# Shaping a nanobody against a TIGR02301 family protein

An arginine stands out on the mostly helical site of our target, a TIGR02301 family protein from Hyphomonadaceae. It hydrogen-bonds to the starting nanobody's CDR3 backbone, lies against a leucine in that loop and pairs with an aspartate. All structures and effects on binding here come from computation rather than experiment.

Target: MIRTSANTLRYAAVAIAFSISAVGAANGQEFRTTRQYQSTLTDLSRVLGQIHAMRVVCNGTDDQTWRDYMLNMLDVEAPSSGYLRSRLIDSFNRAYLDTQRDVSGCDASTTERETELFARGRTLSENLSLMAAGETP

Starting nanobody: EVQLLESGGGEVQPGGSLRLSCAASGFTFSEYGMSWYRQAPGKQREWVSVIFSSGSSDYAESVKGRFTISRDNAKNTLYLQMSSLRAEDTAVYYCAKMPILYGDGDEYWGQGTLVTVKP

Numbering runs sequentially along each chain, not by an antibody scheme, and that target arginine is R67. Every edit is made to the binder, and each mutant is compared with the baseline, the best design so far.

## 1. G33F

Binder G33, in CDR1, has no lasting contact with the target. According to the prediction, the mutant binds worse than the baseline. The new ring touches target N93, which does not explain the loss, and glycine stays.

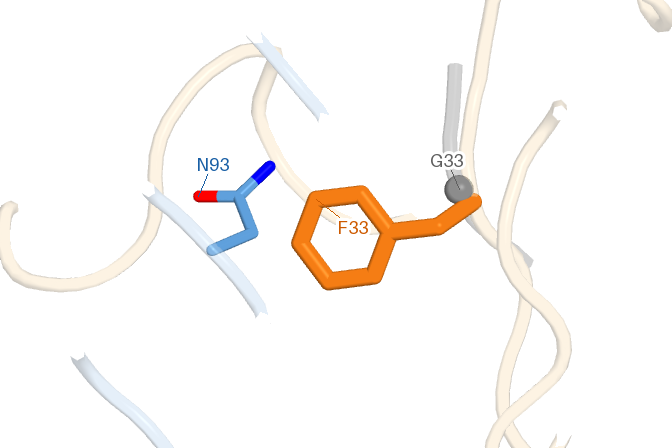
G33F beside target N93, with the old residue gray, the new one orange and target residues blue. The close-ups each come from a single predicted structure, whose polar contacts are dashed; some don't hold up in repeat predictions, and the text doesn't count them.

## 2. L101E

Binder L101, in CDR3, nestles among target R67, M70, L71, L74, I89 and F92. Predicted affinity falls far below the baseline. Glutamate keeps only the backbone hydrogen bond to R67, the pose shifts, and binder Y102 leaves target N93 and Y96. This largely hydrophobic pocket probably cannot accommodate a charge.

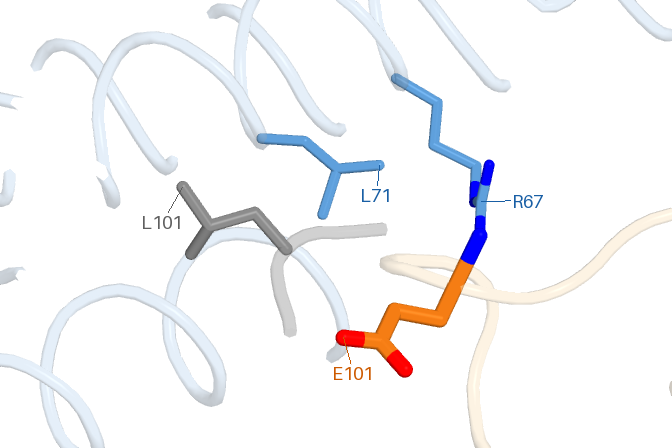
L101E with target R67 and L71, the old binder overlaid on the new pose.

## 3. S54H+S57Y

In CDR2, S54 hydrogen-bonds to target D90, while S57 grazes target R94. With these edits, the modelled binder plausibly binds about the same, so the baseline stands. H54 rests against target S86 and the Y57 backbone bonds to R94, perhaps offsetting the lost bond.

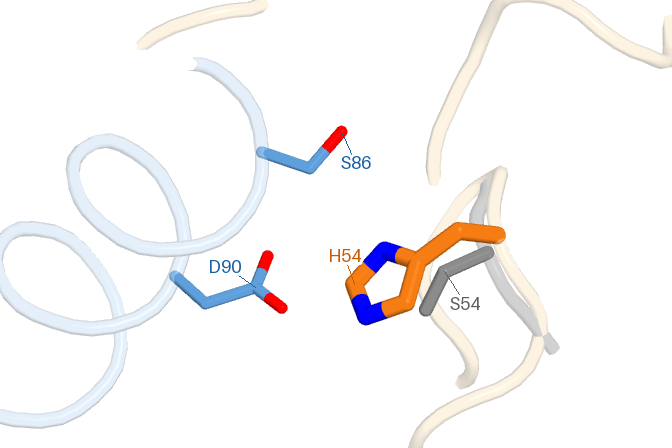
S54H with target S86 and D90, the old binder overlaid on the new pose.

## 4. F52N+S57W+Y102M

Binder F52 covers target D90, N93, R94 and L97, S57 skims target R94, and Y102 lies against target N93, Y96 and L97. Modelled in complex, the mutant seems a far weaker binder. M102 keeps the tyrosine's partners, but N52 only bonds to D90, W57 finds no stable partner, and binder S56 loses its bond to R94. Losing aromatic packing may contribute, though no edit is isolated.

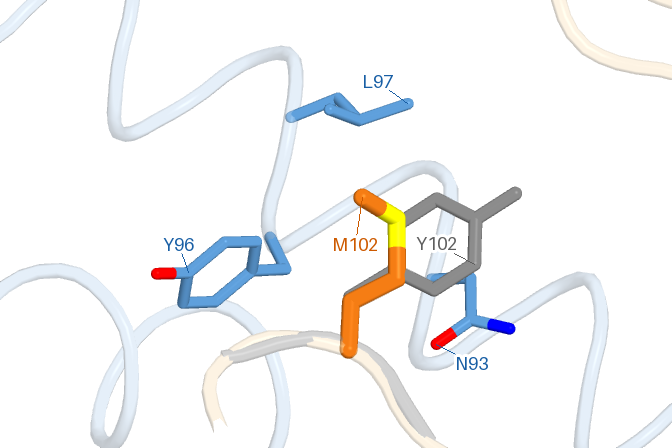
Y102M with target N93, Y96 and L97.

## 5. S53N+L101E+G103N

Binder S53 brushes target S86 and D90, L101 fills the pocket, and the G103 backbone bonds to target H52 and Q64. Together, these edits greatly worsen predicted binding. No reliable pose emerges, and L101E, already damaging alone, could be sufficient cause.

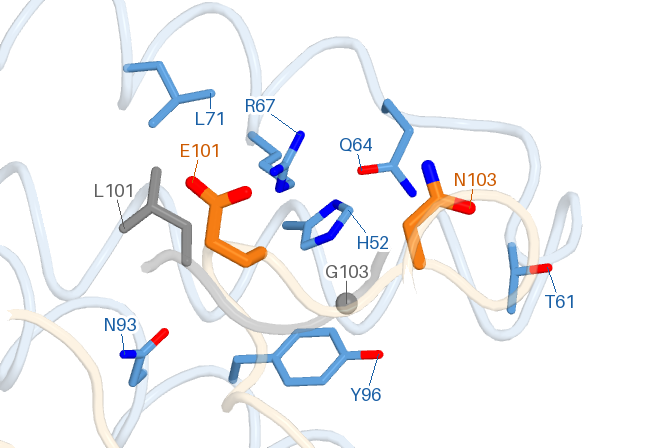
L101E+G103N with target H52, Q64, R67 and L71.

## 6. G103S

Binder G103 reaches target H52 and Q64 through its backbone alone. The mutant is expected to bind more strongly and becomes the baseline. Serine hydrogen-bonds to both and packs against H52 and R67, suggesting that a small hydroxyl suits this polar corner. Binder D104 also trades its salt bridge with R67 for hydrogen bonds to target Y96 and Q100.

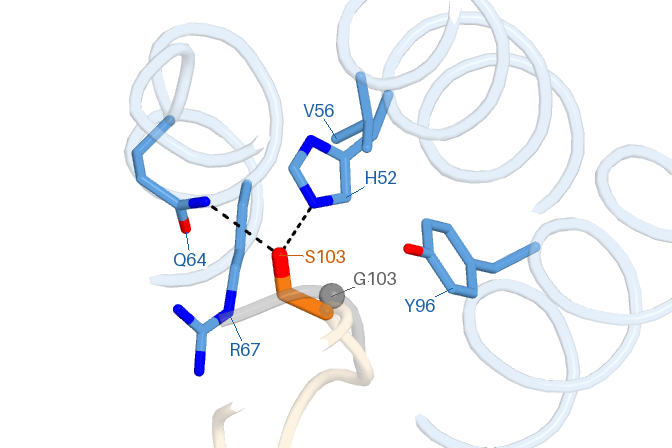
G103S with target H52, Q64 and R67.

## 7. D58H+S103Y

Binder D58, in CDR2, pairs with target R101 but sits near the like-charged target D98, while S103 bonds to target H52 and Q64. The prediction has this mutant binding far worse than the baseline. H58 bonds to D98 and touches target R94, but Y103 merely leans on target Q64 and R67. Losing the salt bridge and the serine's bonds may outweigh any relief from repulsion.

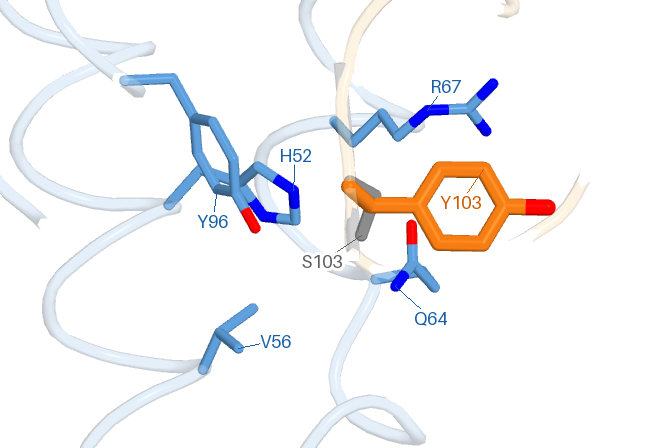
S103Y with target H52, Q64 and R67.

## 8. S57W+L101D+S103F

Binder S57 lies at the edge of target R94, L101 occupies the pocket, and S103 holds the polar corner. Computed affinity drops sharply, and the binder cannot be placed with confidence. A carboxylate in the pocket is a likely culprit, as with L101E, though the added rings may contribute.

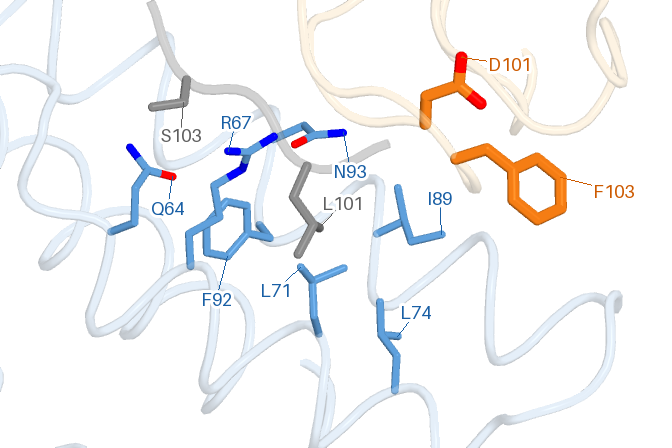
L101D+S103F overlaid on the earlier pose, with target Q64, R67, L71 and F92.

## 9. Y102L

Binder Y102 contacts target N93, Y96 and L97, its backbone bonding to N93. With leucine in place, the modelled binder plausibly binds worse. All those contacts survive, and a backbone bond to target H52 appears, so the contacts leave this result unexplained.

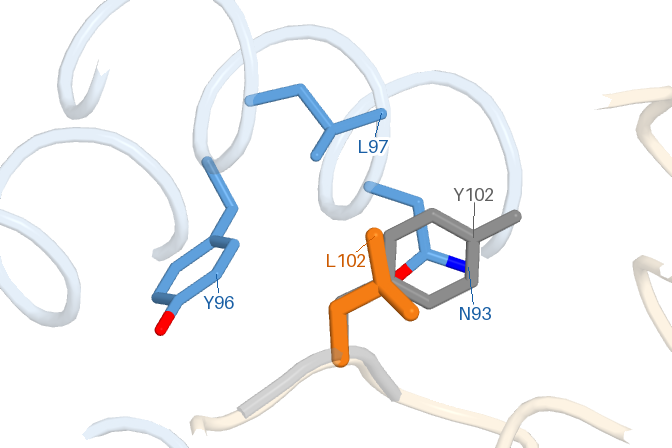
Y102L with target N93, Y96 and L97.

## 10. I100Y+Y102A+S103I

In CDR3, I100 rests on target I89, Y102 spans target N93, Y96 and L97, and S103 bonds to target H52 and Q64. In the modelled complex, the mutant appears a weaker binder. Y100 adds a bond to target R85, but A102 packs only against Y96, and I103 lacks the serine's hydrogen bonds. Either loss could matter, as could binder L101 parting from target L74.

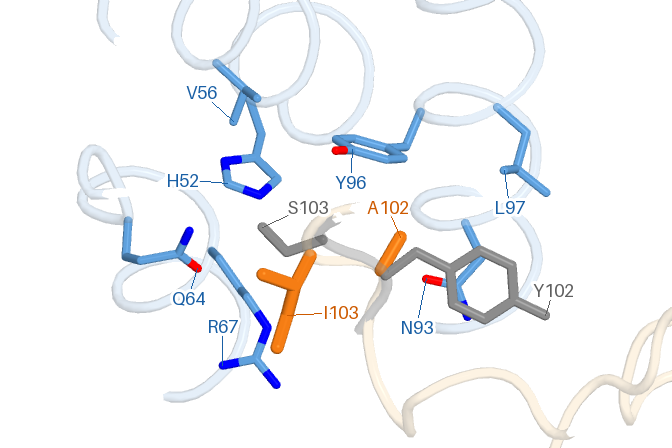
Y102A+S103I with target H52, Q64, R67 and Y96.

## 11. S53N+L101Y+Y102F

In this baseline, binder S53 bonds to target D90, L101 sits in the pocket, and Y102 lies along target N93, Y96 and L97. The combination makes predicted binding much worse. With no trustworthy pose, we can only suspect that tyrosine is too bulky or polar for the pocket.

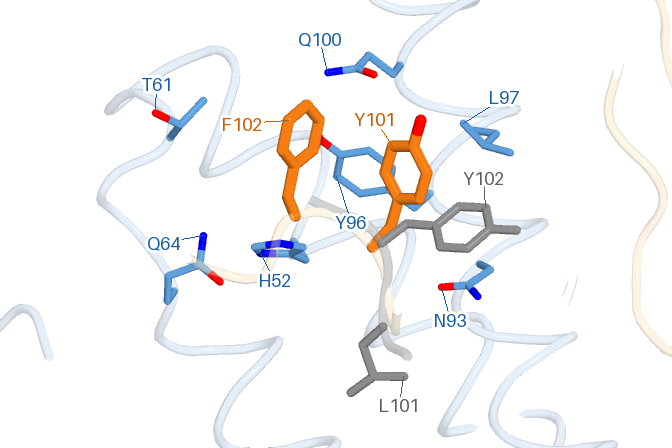
L101Y+Y102F with target H52, Q64, N93 and Y96.

## 12. S53Y+Y102I+D104R

Binder S53 bonds to target D90, Y102 covers target N93, Y96 and L97, and D104 bonds to target Y96 and Q100. The mutant is expected to bind more strongly than the baseline, and all three edits carry forward. Y53 settles against target S86, I102 keeps the tyrosine's contacts, and R104 reaches target T61 while retaining the backbone bond to Y96. Broader packing may repay the lost hydrogen bonds, but no single edit can take the credit.

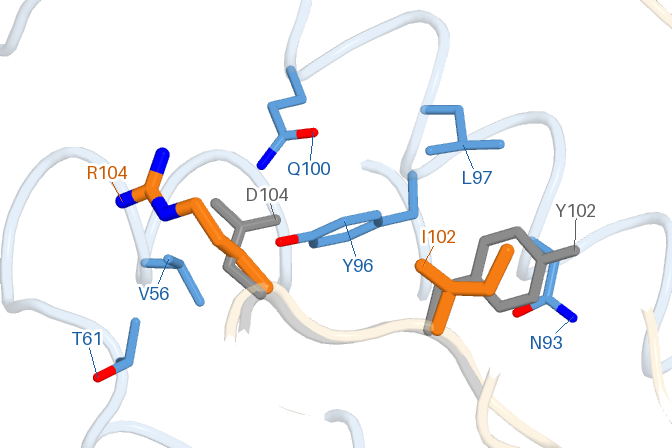
Y102I+D104R with target T61, N93, Y96 and L97.

## 13. Y53T

Binder Y53 leans on target S86. According to the prediction, the mutant binds about as well as the baseline, so tyrosine stays. Threonine recovers the hydrogen bond to target D90, apparently a fair exchange for the ring's packing.

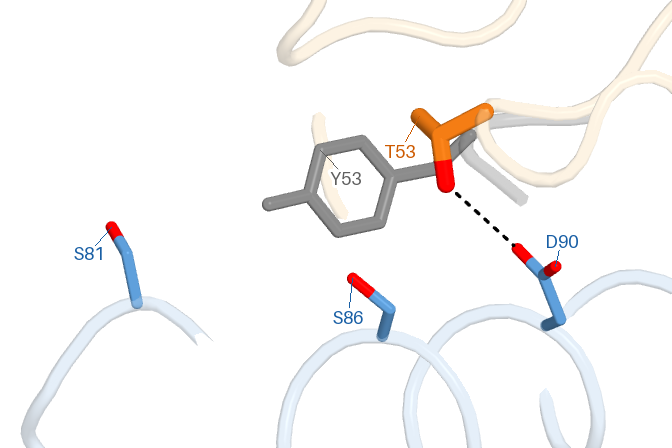
Y53T with target S81, S86 and D90.

## 14. F52Y+I102A

Binder F52 now touches target N93, R94 and L97, and I102 touches target N93, Y96 and L97. Predicted affinity rises, making this mutant the baseline. Y52 packs against target D90, N93 and R94, while A102 retains Y96 and the backbone bond to N93. Binder M98 gains contact with N93, though binder D58 loses its pairing with target R101. The edits may jointly improve the fit around N93.

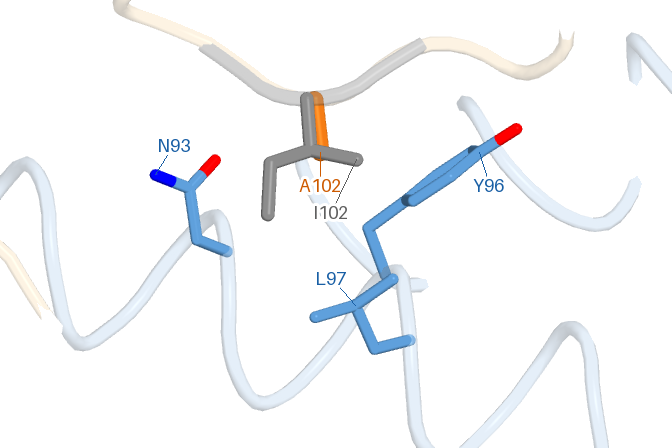
I102A with target N93, Y96 and L97.

## 15. Y52F+D58G

Binder Y52 lies over target D90, N93 and R94, and binder D58 now forms a salt bridge with R94. With both edits in place, modelled binding is plausibly worse. F52 keeps the ring's contacts and adds target L97, whereas G58 hardly reaches R94. The missing salt bridge is a reasonable explanation, but the missing hydroxyl could also count.

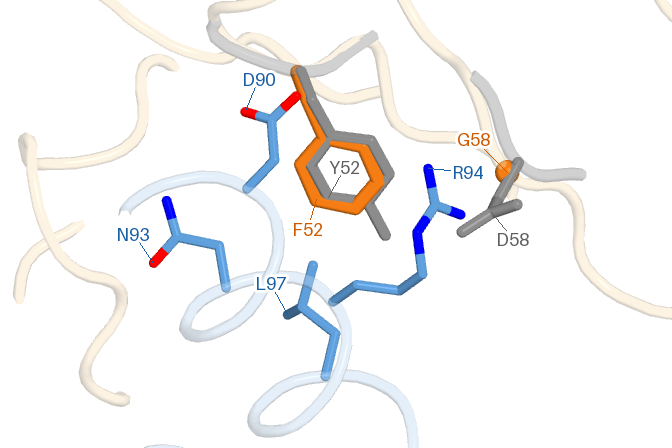
Y52F+D58G with target D90, N93, R94 and L97.

## 16. S54G+I100E+L101Y

Binder S54 bonds to target D90, I100 rests on target I89, and L101 fills the pocket. Modelled with the target, the mutant seems a much weaker binder. Its placement is uncertain, but a lost hydroxyl, a charge beside I89 and a ring in the pocket could each hurt.

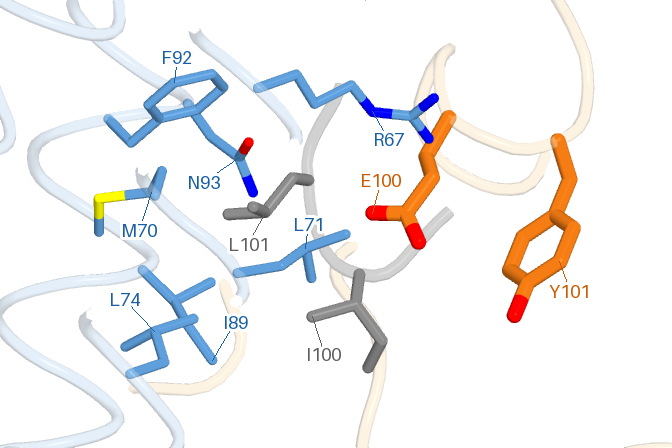
I100E+L101Y overlaid on the earlier pose, with target L71, I89, F92 and N93.

## 17. S57R

Binder S57 makes only glancing contact with target R94. The edit tends to leave predicted binding alone and is not kept. Arginine finds no steady partner, which probably explains why it matters so little.

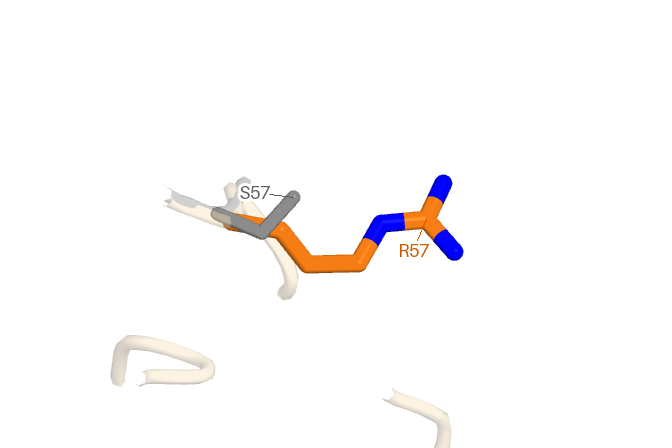
S57R, with no target residue close enough to draw.

## What this target wants

The best design carries F52Y+S53Y+Y102A+G103S+D104R and is predicted to bind far better than the start, with a confidently modelled interface.

Final nanobody: EVQLLESGGGEVQPGGSLRLSCAASGFTFSEYGMSWYRQAPGKQREWVSVIYYSGSSDYAESVKGRFTISRDNAKNTLYLQMSSLRAEDTAVYYCAKMPILASRGDEYWGQGTLVTVKP

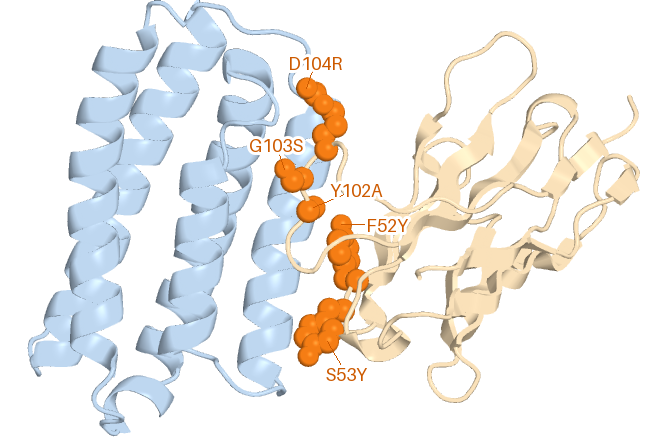
The final complex, with the target pale blue, the binder pale orange and changed side chains as orange spheres.

Above all, the predictions favor leucine at binder position 101, in the hydrophobic pocket beside target R67. Every mutant replacing it with an acid or tyrosine fares far worse, although only glutamate is tested alone. At binder 103 they favor a small, polar serine bonding to target H52 and Q64. Larger residues there appear only in losing combinations.

Binder 100 and 102 hold target N93 through their backbones, with I100 resting on target I89. Position 102 need not be aromatic: isoleucine and alanine feature in improved combinations, though leucine alone loses ground. Arginine at binder 104, against target V56 and T61, likewise arrives in a shared gain.

In CDR2, the predictions favor an aromatic residue at 52 over target N93 and R94, and probably aspartate at 58 to pair with R94. Binder 53 accepts tyrosine or threonine, while 57 offers little. They argue against phenylalanine at binder 33, bulk at 103 and, most strongly, a negative charge in the leucine's pocket.